Target, a fungal redoxin domain-containing protein: MLATRRSAATAIIRASRRAALFHSTRPSFVKVGDGLPDLEVLTENSPGNKVNLAKELKEGKGLIIGSPGAFSPACSAAYVPGFANHPKLTGAGKVFVVSVNDAFVTGAWSKVIDPEQKSGIRFLGDANGEFTKALDLDFDASSIFGNHRSKRYVLVIEDGKVQKTFIEPDNTGLNGKNMRDKAPRIFAKGS

Starting antibody Fv: VH: EVQLQQPGPVLVKPGASVRMSCKASGYTLPLYWINWVKQSHGKSLEWIGIIINVIGQTKYNQKFKGKATLTVDTSSSTAYMELNSLTSEDSAVYYCTRLMVDVKKQEIMVYWGQGTSVTVSS VL: DVVLTQTPLSLPVNIGDQASISCKSTKSLDASFFGPTLDWYLQKPGQSPQLLIYLISNRASGVPDRFSGSGSGTDFTLKISRVEAEDLGVYYCFQQLGPYTFGSGTKLEIK

Folding the sequences together gives this model.
């Protein structure tokens, strides 16, 4: 029993590990406790203005808000404005919106969402999807946009480490359910 | 109140091109998406394509790629669709529809033009 | 392409009746990337279409609360709790999974 169970359990564990690794690595997400990717690939307002979020958020509080695409109607109406207009935004630390777009697109989007530039939210382009892929938060949007795009997600960061994750399920992207209501839960630390 | 004005009926010959406008009046917002929709007599609605005013980005239904060209003139709040190489199968009513976002109210608003009837007749 | 099939194609009713219109898609709309999965439009006689319901269940501005939308996956329903004369016309569902498509239409008419 035990010897056979160990032999079969080893094979089952390896097969389960391969199946879990196969499914986990392909749909695996960033998790609580992870550090941020140390990459200088995000851009702000122009392609030459590089931003490394691991360095920006090495100390203190921050939020990283992932969007499937700048200028999507749902993200423009509710998702991003829900954060920009939230009374607790100033207590969240440094706040970034990241989408798989070039810097000129994200800059133009910023001016429409936050025309007075008062929210303090910084809009970053992940033009090649490298930051998003490093988090395992990309998905194949080739049939719609011709490339991989970011899932809708929020990462709560403290001292360079992920403290909370809010990730929309695969295949639901920009669906309108509860989008404007997610901001209060994100700002509620431990409550 | 937002109104989308489209030109009245047009009669065109086969092989010609037609360019129709969709002009917004009344209260408007800086960010909007304009879709164009075809409705042949007695048939359902067909989506032609979309254009985003701020960046001019377009996406077309594959059926209308090469047939329709979408543009926008933000300064006059007018969108245009050009149809080329017209045939009798292009005879239809063509609607423009505008989706607008009020960021402060977190609302989506949708408006439709009254449609432009295009008749292709030899 | 995603095909939207509406039933019934014609729905005769009396004023005050409840009406129910079905829209079925060939692909799950739960996977809609761009957010809106399914909308409902009304085209009254001689008019352009007007938005009734967006994102499955949200009423557009000015739409009476007698209109409700529900559903998930491939099956969606528009209900009118008490039909009024102003509700007559053709109802279309519309999906934005991509390419965008309209349903076949349901004509709501008086018996």
């Amino acid at each position: 029993m035990l010897a056979t169970r160990r032999s079969a359990a080893t094979a089952i564990i390896r097969a389960s590990r391969r199946a879990a690794l196969f499914h986990s690595t392909r749909p695996s997400f960033v998790k609580v406790g992870d550090g941020l990717p140390d990459l200088e690939v995000l851009t702000e307002n122009s392609p030459g203005n590089k931003v490394n979020l691991a360095k920006e958020l090495k100390e203190g509080k921050g939020l990283i808000i992932g969007s499937p695409g700048a200028f999507s109607p749902a993200c423009s109406a509710a998702y991003v404005p829900g954060f920009a207009n939230h009374p607790k935004l100033t207590g969240a630390g440094k706040v970034f919106v990241v989408s798989v777009n070039d810097a000129f697109v994200t800059g133009a989007w910023s001016k429409v969402i936050d025309p007075e530039q008062k929210s303090g939210i910084r809009f970053l382009g992940d033009a090649n999807g490298e930051f998003t892929k490093a988090l395992d938060l990309d998905f194949d949007a080739s049939s719609i946009f011709g490339n991989h795009r970011s899932k809708r997600y929020v990462l709560v960061i403290e001292d360079g480490k992920v403290q909370k994750t809010f990730i929309e399920p695969d295949n639901t992207g920009l669906n309108g359910k509860n989008m404007r209501d997610k901001a209060p839960r994100i700002f509620a630390k431990g409550s | 109140e937002v109104q989308l004005q489209q030109p009245g009926p047009v009669l065109v010959k086969p092989g010609a091109s037609v360019r129709m406008s969709c002009k917004a009046s009344g209260y408007t917002l800086p960010l909007y998406w304009i879709n164009w929709v075809k409705q042949s007599h007695g048939k359902s609605l067909e989506w032609i394509g979309i254009i985003i005013n701020v960046i001019g980005q377009t996406k077309y239904n594959q059926k209308f790629k090469g047939k329709a060209t979408l543009t926008v003139d933000t300064s006059s709040s007018t969108a245009y669709m050009e149809l080329n190489s017209l045939t009798s199968e292009d005879s239809a009513v063509y609607y423009c529809t505008r989706l607008m976002v009020d960021v402060k109210k977190q609302e989506i608003m949708v408006y439709w033009g009254q449609g432009t009837s295009v008749t292709v007749s030899s | 392409d995603v095909v939207l099939t509406q039933t019934p194609l014609s729905l005769p009713v009396n004023i005050g009746d409840q009406a129910s219109i079905s829209c079925k898609s060939t692909k799950s709309l739960d996977a809609s990337f761009f957010g809106p999965t399914l909308d409902w439009y009304l085209q009254k006689p001689g008019q352009s279409p007007q938005l009734l319901i967006y994102l499955i269940s949200n009423r557009a501005s000015g739409v009476p609360d007698r209109f409700s939308g529900s559903g998930s996956g491939t099956d969606f329903t528009l209900k009118i709790s008490r039909v009024e004369a102003e509700d007559l016309g053709v109802y279309y569902c519309f999906q934005q999974l991509g390419p965008y498509t309209f349903g076949s239409g349901t004509k709501l008419e008086i018996k």

Numbering is sequential along each chain, and residues without a VH or VL label belong to the target. The starting site was largely hydrophobic. CDR-H1 and CDR-H2 surrounded loop residue F71, CDR-H3 lay against helical P73, A77 and P81, and CDR-L1 covered a patch including P68, F139, I144 and F145. All structures and effects came from computational prediction, and none was confirmed by experiment. The starting design was the first reference.

## Trial 1: VL T37S

VL T37, in CDR-L1, had no stable target contact. Predicted binding after T37S was far worse than that of the reference. The variant had no reliable pose, and the contacts did not explain why losing one methyl group mattered.

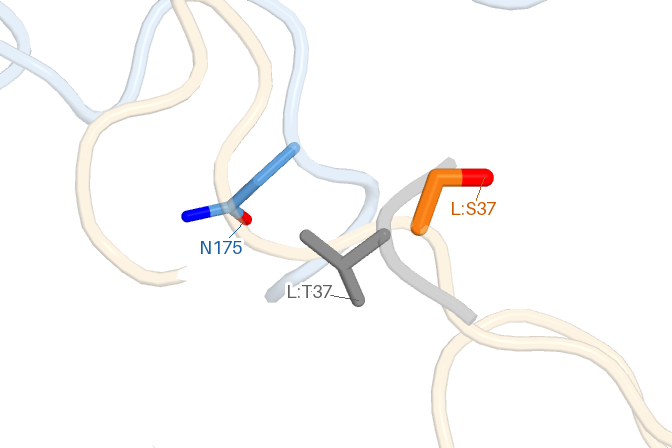
VL T37S overlaid on the reference pose near N175, with the old side chain gray, the new one orange and target residues blue. Each close-up shows one of several predicted models, with close polar atoms joined by dashes; the text goes by what most predictions agree on, which may be fewer bonds.

## Trial 2: VH I108A

VH I108, in CDR-H3, rested against A77. In the I108A variant, modelled recognition of the target was much poorer. No dependable pose emerged, and alanine may have been too short to cover A77.

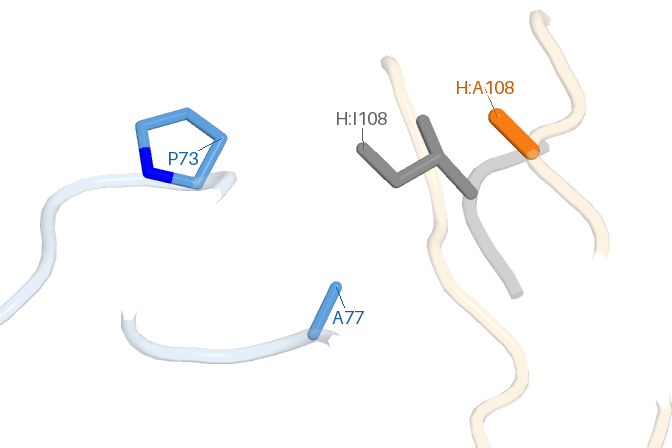
VH I108A overlaid on the reference pose, with P73 and A77.

## Trial 3: VL L55F

VL L55, in CDR-L2, made no consistent contact with the target. With L55F, predicted binding weakened sharply. The larger, aromatic variant could not be placed with confidence, for reasons the contacts did not reveal.

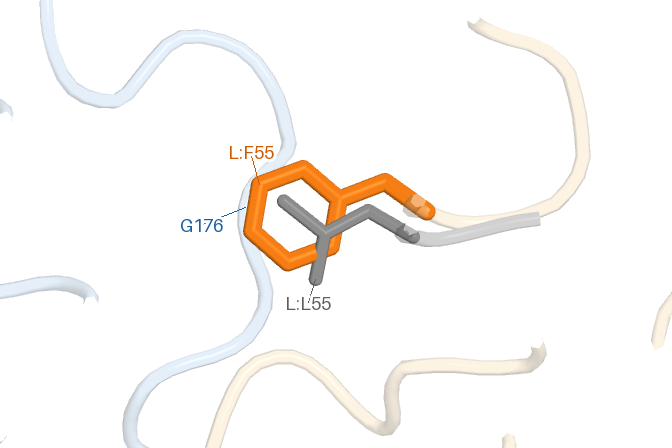
VL L55F overlaid on the reference pose near G176.

## Trial 4: VH W33D + VL F33I

VH W33, in CDR-H1, packed against F71 and P73 and hydrogen-bonded to the F71 backbone. VL F33, in CDR-L1, touched P68, F139, I144, F145 and R149. The pair seemed strongly unfavorable to predicted binding. The pose became uncertain. Aspartate would be a poor match for the nonpolar F71 and P73, but neither replacement was isolated.

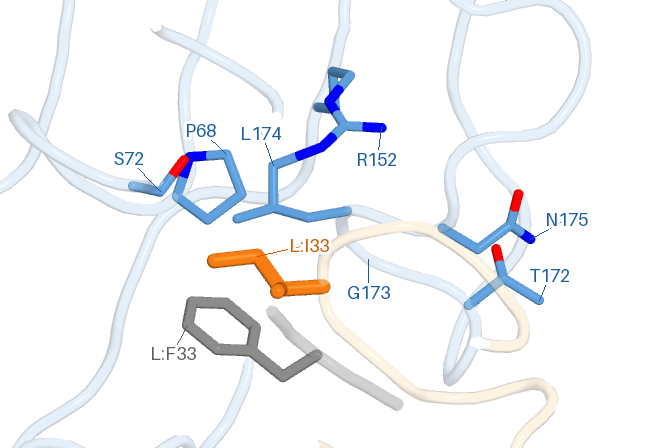
VL F33I overlaid on the reference pose, with target residues including P68, S72, R152 and L174.

## Trial 5: VH I108T

This replacement put a smaller, polar side chain where VH I108 met A77. I108T appeared highly detrimental to computed binding, and gave no convincing pose. Threonine kept the branching of isoleucine yet fared like alanine, suggesting a need for nonpolar bulk.

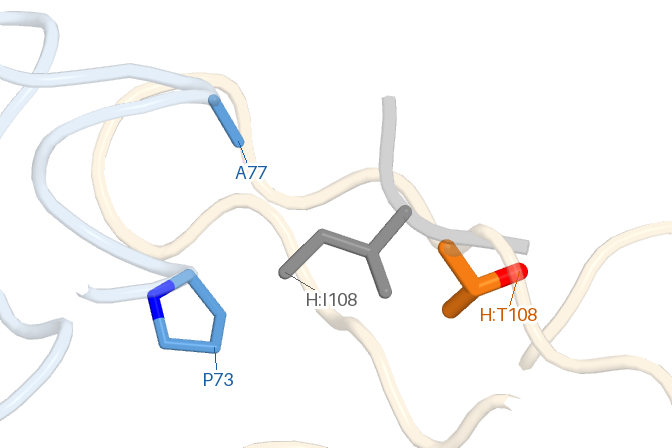
VH I108T overlaid on the reference pose, with P73 and A77.

## Trial 6: VH W33M + VL L97M

VH W33 lay against F71 and P73, while VL L97, in CDR-L3, only grazed I144. Predicted binding after both replacements was far below that of the reference, with no settled pose. Methionine lacks the flat ring and hydrogen-bond donor of tryptophan, which may have mattered, although VL L97M could also have contributed.

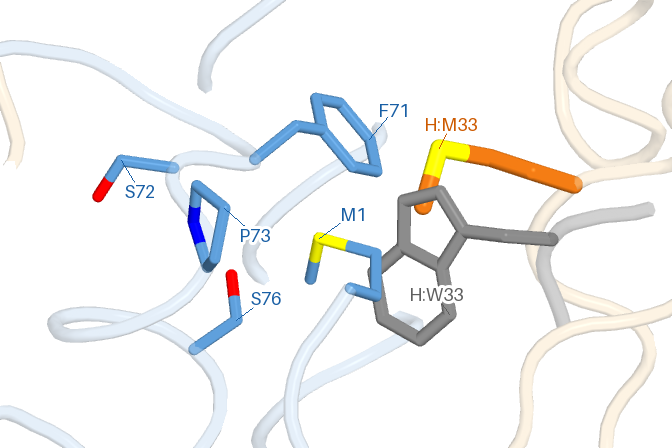
VH W33M, with target residues including F71, S72, P73 and S76.

## Trial 7: VH I55T

VH I55, in CDR-H2, leaned on F71. In the I55T variant, predicted recognition was poorer. Its placement was uncertain; a hydroxyl group probably suited the phenyl ring less well than a hydrocarbon side chain did.

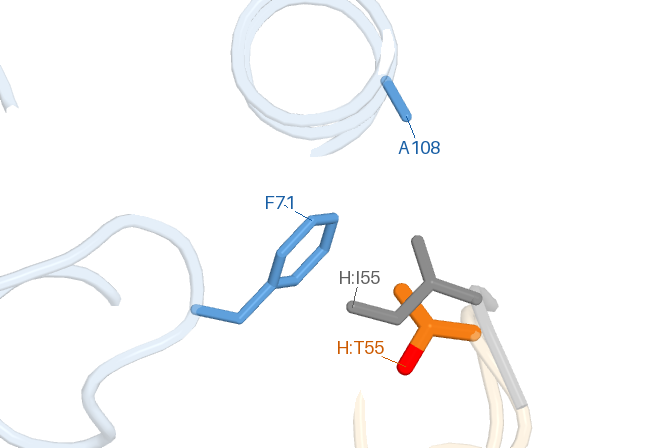
VH I55T, with F71 and A108.

## Trial 8: VH M100E

VH M100, in CDR-H3, had no lasting target contact. With M100E, predicted binding improved, and the variant became the reference. The glutamate made no lasting contact either, but the pose shifted. The effect was presumably indirect, perhaps through the shape of the loop.

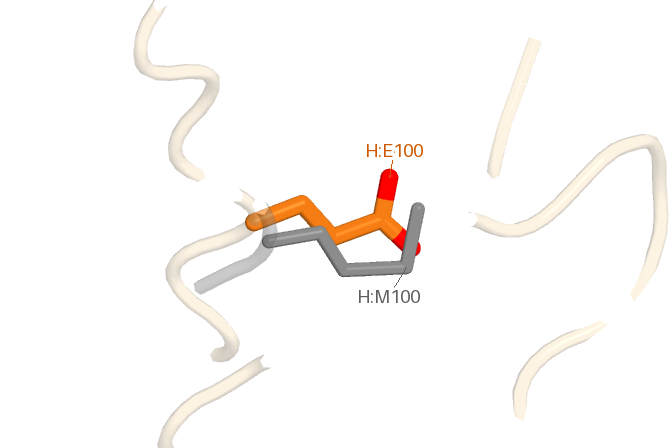
VH M100E, with no target residue close enough to be drawn.

## Trial 9: VH V54M

VH V54, in CDR-H2, packed against F71 and V112. V54M, placed in the reference, seemed very unfavorable to modelled binding. Methionine touched the same residues, but the pose moved. Its longer side chain may have fitted poorly where compact valine had sat.

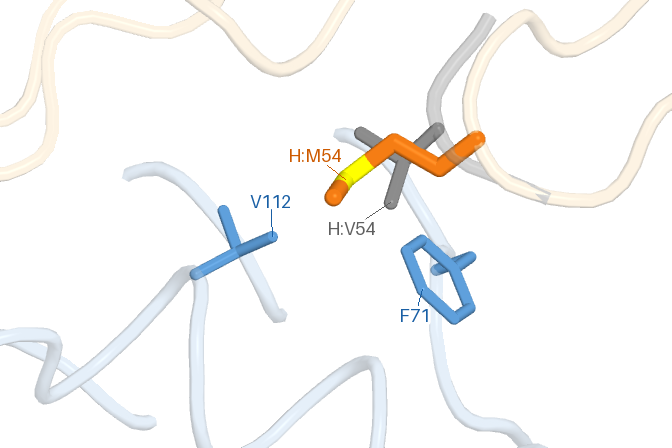
VH V54M, with F71 and V112.

## Trial 10: VL F33G

In the current reference, VL F33 contacted P68, F139, K151 and E168. F33G appeared beneficial to predicted binding and was carried forward alongside VH M100E. Glycine only brushed P68, F139, R152 and E168. Removing the ring may have relieved crowding on this partly charged surface, or let CDR-L1 bend more freely.

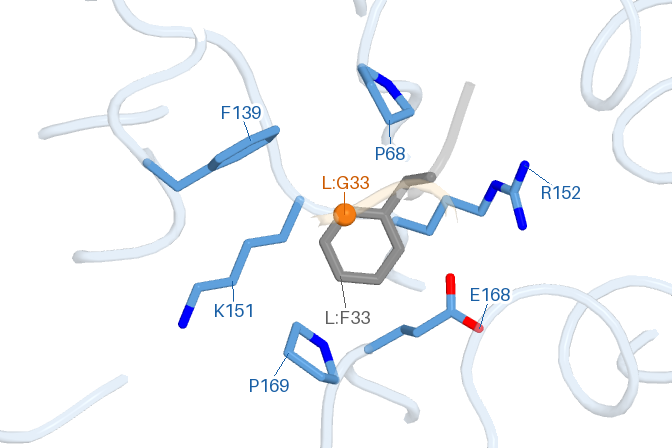
VL F33G, with P68, F139, K151, R152, E168 and P169.

## Trial 11: VH E107D + VL D30E

VH E107, in CDR-H3, lightly touched A77, and VL D30, in CDR-L1, had no regular contact. Computed binding after the two replacements was much worse than that of the reference, and no trustworthy pose was found. Both preserved charge and altered only length; the contacts identified neither a cause nor the replacement responsible.

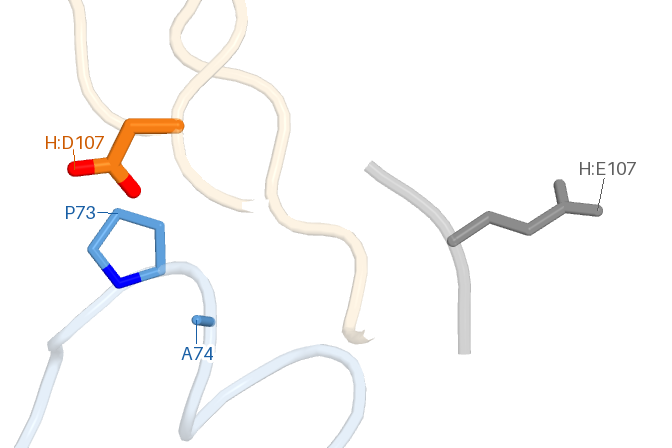
VH E107D overlaid on the reference pose, with P73 and A74.

## Trial 12: VH W33I

VH W33 still hydrogen-bonded to the F71 backbone and packed against F71 and P73. In the W33I variant, predicted recognition was far poorer. Isoleucine kept only the P73 contact, the pose shifted, and the VH V103 backbone lost a hydrogen bond to N85. Consistent with the earlier paired replacements, this position probably needed the broad ring and NH donor of tryptophan.

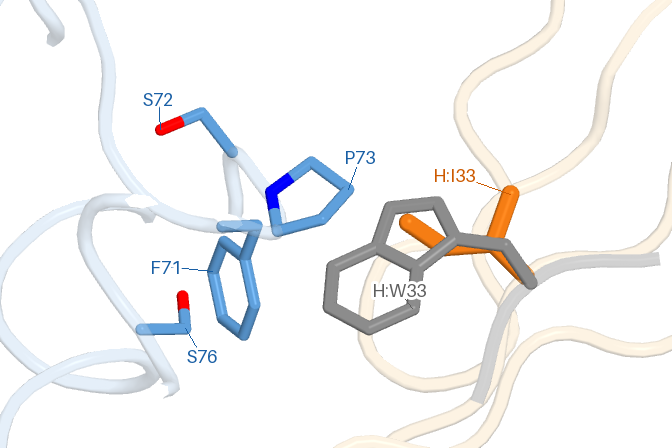
VH W33I, with F71, S72, P73 and S76.

## Trial 13: VL G33R

VL G33 was in light contact with P68, F139, R152 and E168. With G33R, modelled binding weakened. Arginine found no stable partner, not even E168. The pose changed, and VL F34 lost its packing against I144. A long side chain may have been hard to accommodate here, especially a positive one near R152.

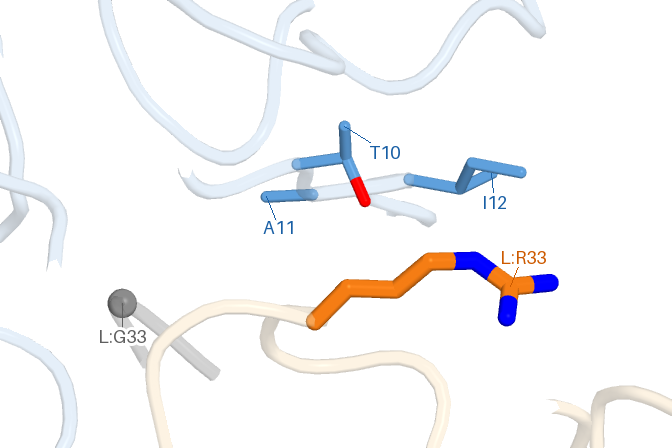
VL G33R, with the previous binder overlaid on the new pose near T10, A11 and I12.

## Trial 14: VH N53H + VH Q106E

VH N53, in CDR-H2, had no persistent target contact, and VH Q106, in CDR-H3, rested on P81. Together the replacements seemed favorable to predicted binding, and both entered the reference. VH H53 remained without a steady contact. VH E106 kept P81, hydrogen-bonded to N85 and formed a salt bridge with R180. The VH K104 backbone also gained a hydrogen bond to N85, and VL G33 gained a backbone-to-backbone one with R152. The new charge pair was a plausible cause, but neither replacement was tried alone.

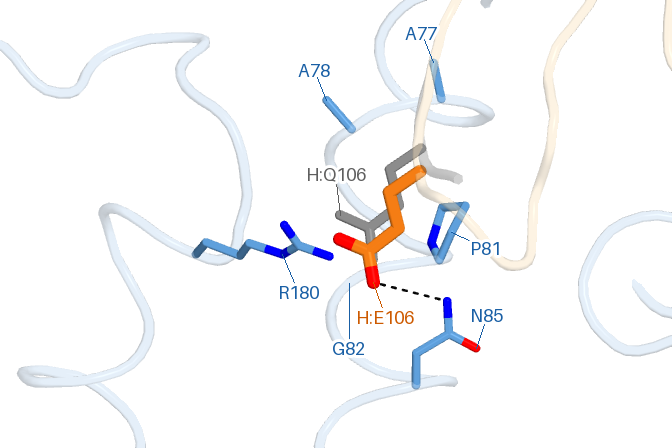
VH Q106E, with A77, A78, P81, G82, N85 and R180.

## Trial 15: VL G33F

VL G33 now shared a backbone hydrogen bond with R152. G33F, restoring the original residue, appeared detrimental to predicted binding. The ring packed against P68 and F139, but the R152 bond and the salt bridge from VH E106 to R180 were lost. Bulk here probably kept the backbone from approaching closely.

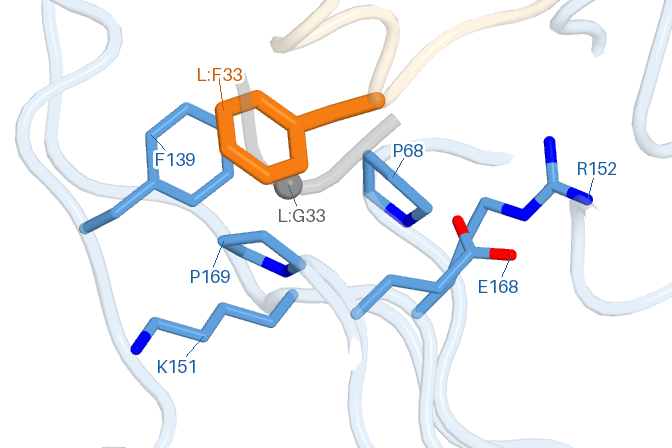
VL G33F, with P68, F139, K151, R152, E168 and P169.

## What the predictions favor

The best design, from trial 14, carried VH N53H + VH M100E + VH Q106E + VL F33G: VH: EVQLQQPGPVLVKPGASVRMSCKASGYTLPLYWINWVKQSHGKSLEWIGIIIHVIGQTKYNQKFKGKATLTVDTSSSTAYMELNSLTSEDSAVYYCTRLEVDVKKEEIMVYWGQGTSVTVSS VL: DVVLTQTPLSLPVNIGDQASISCKSTKSLDASGFGPTLDWYLQKPGQSPQLLIYLISNRASGVPDRFSGSGSGTDFTLKISRVEAEDLGVYYCFQQLGPYTFGSGTKLEIK

Its predicted binding was far better than at the start, and the modelled interface was moderately confident.

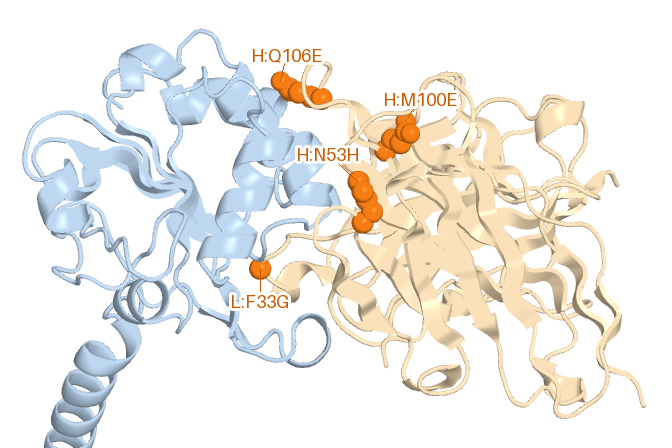
The final complex, with the target pale blue, the binder pale orange and side chains that differ from the start as orange spheres.

The predictions favored a hydrophobic enclosure for F71, built from VH L31, I52, V54 and I55, with tryptophan at VH 33 supplying both packing and a hydrogen bond to the target backbone. Along P73, A77 and P81 they favored nonpolar CDR-H3 side chains, notably isoleucine at VH 108.

Polar contacts bordered this core. Glutamate at VH 106, introduced with histidine at VH 53, reached N85 and R180, while glutamate at VH 100 helped without a steady contact. In CDR-L1, glycine was preferred at VL 33, where the backbone met R152, and VL F34 covered P68, I144 and F145.

The predictions argued against smaller or polar side chains at VH 55 and VH 108, methionine at VH 54, loss of the VH 33 tryptophan, and bulk at VL 33. Even modest replacements away from direct contacts, such as VL T37S and VL L55F, were computed to be costly.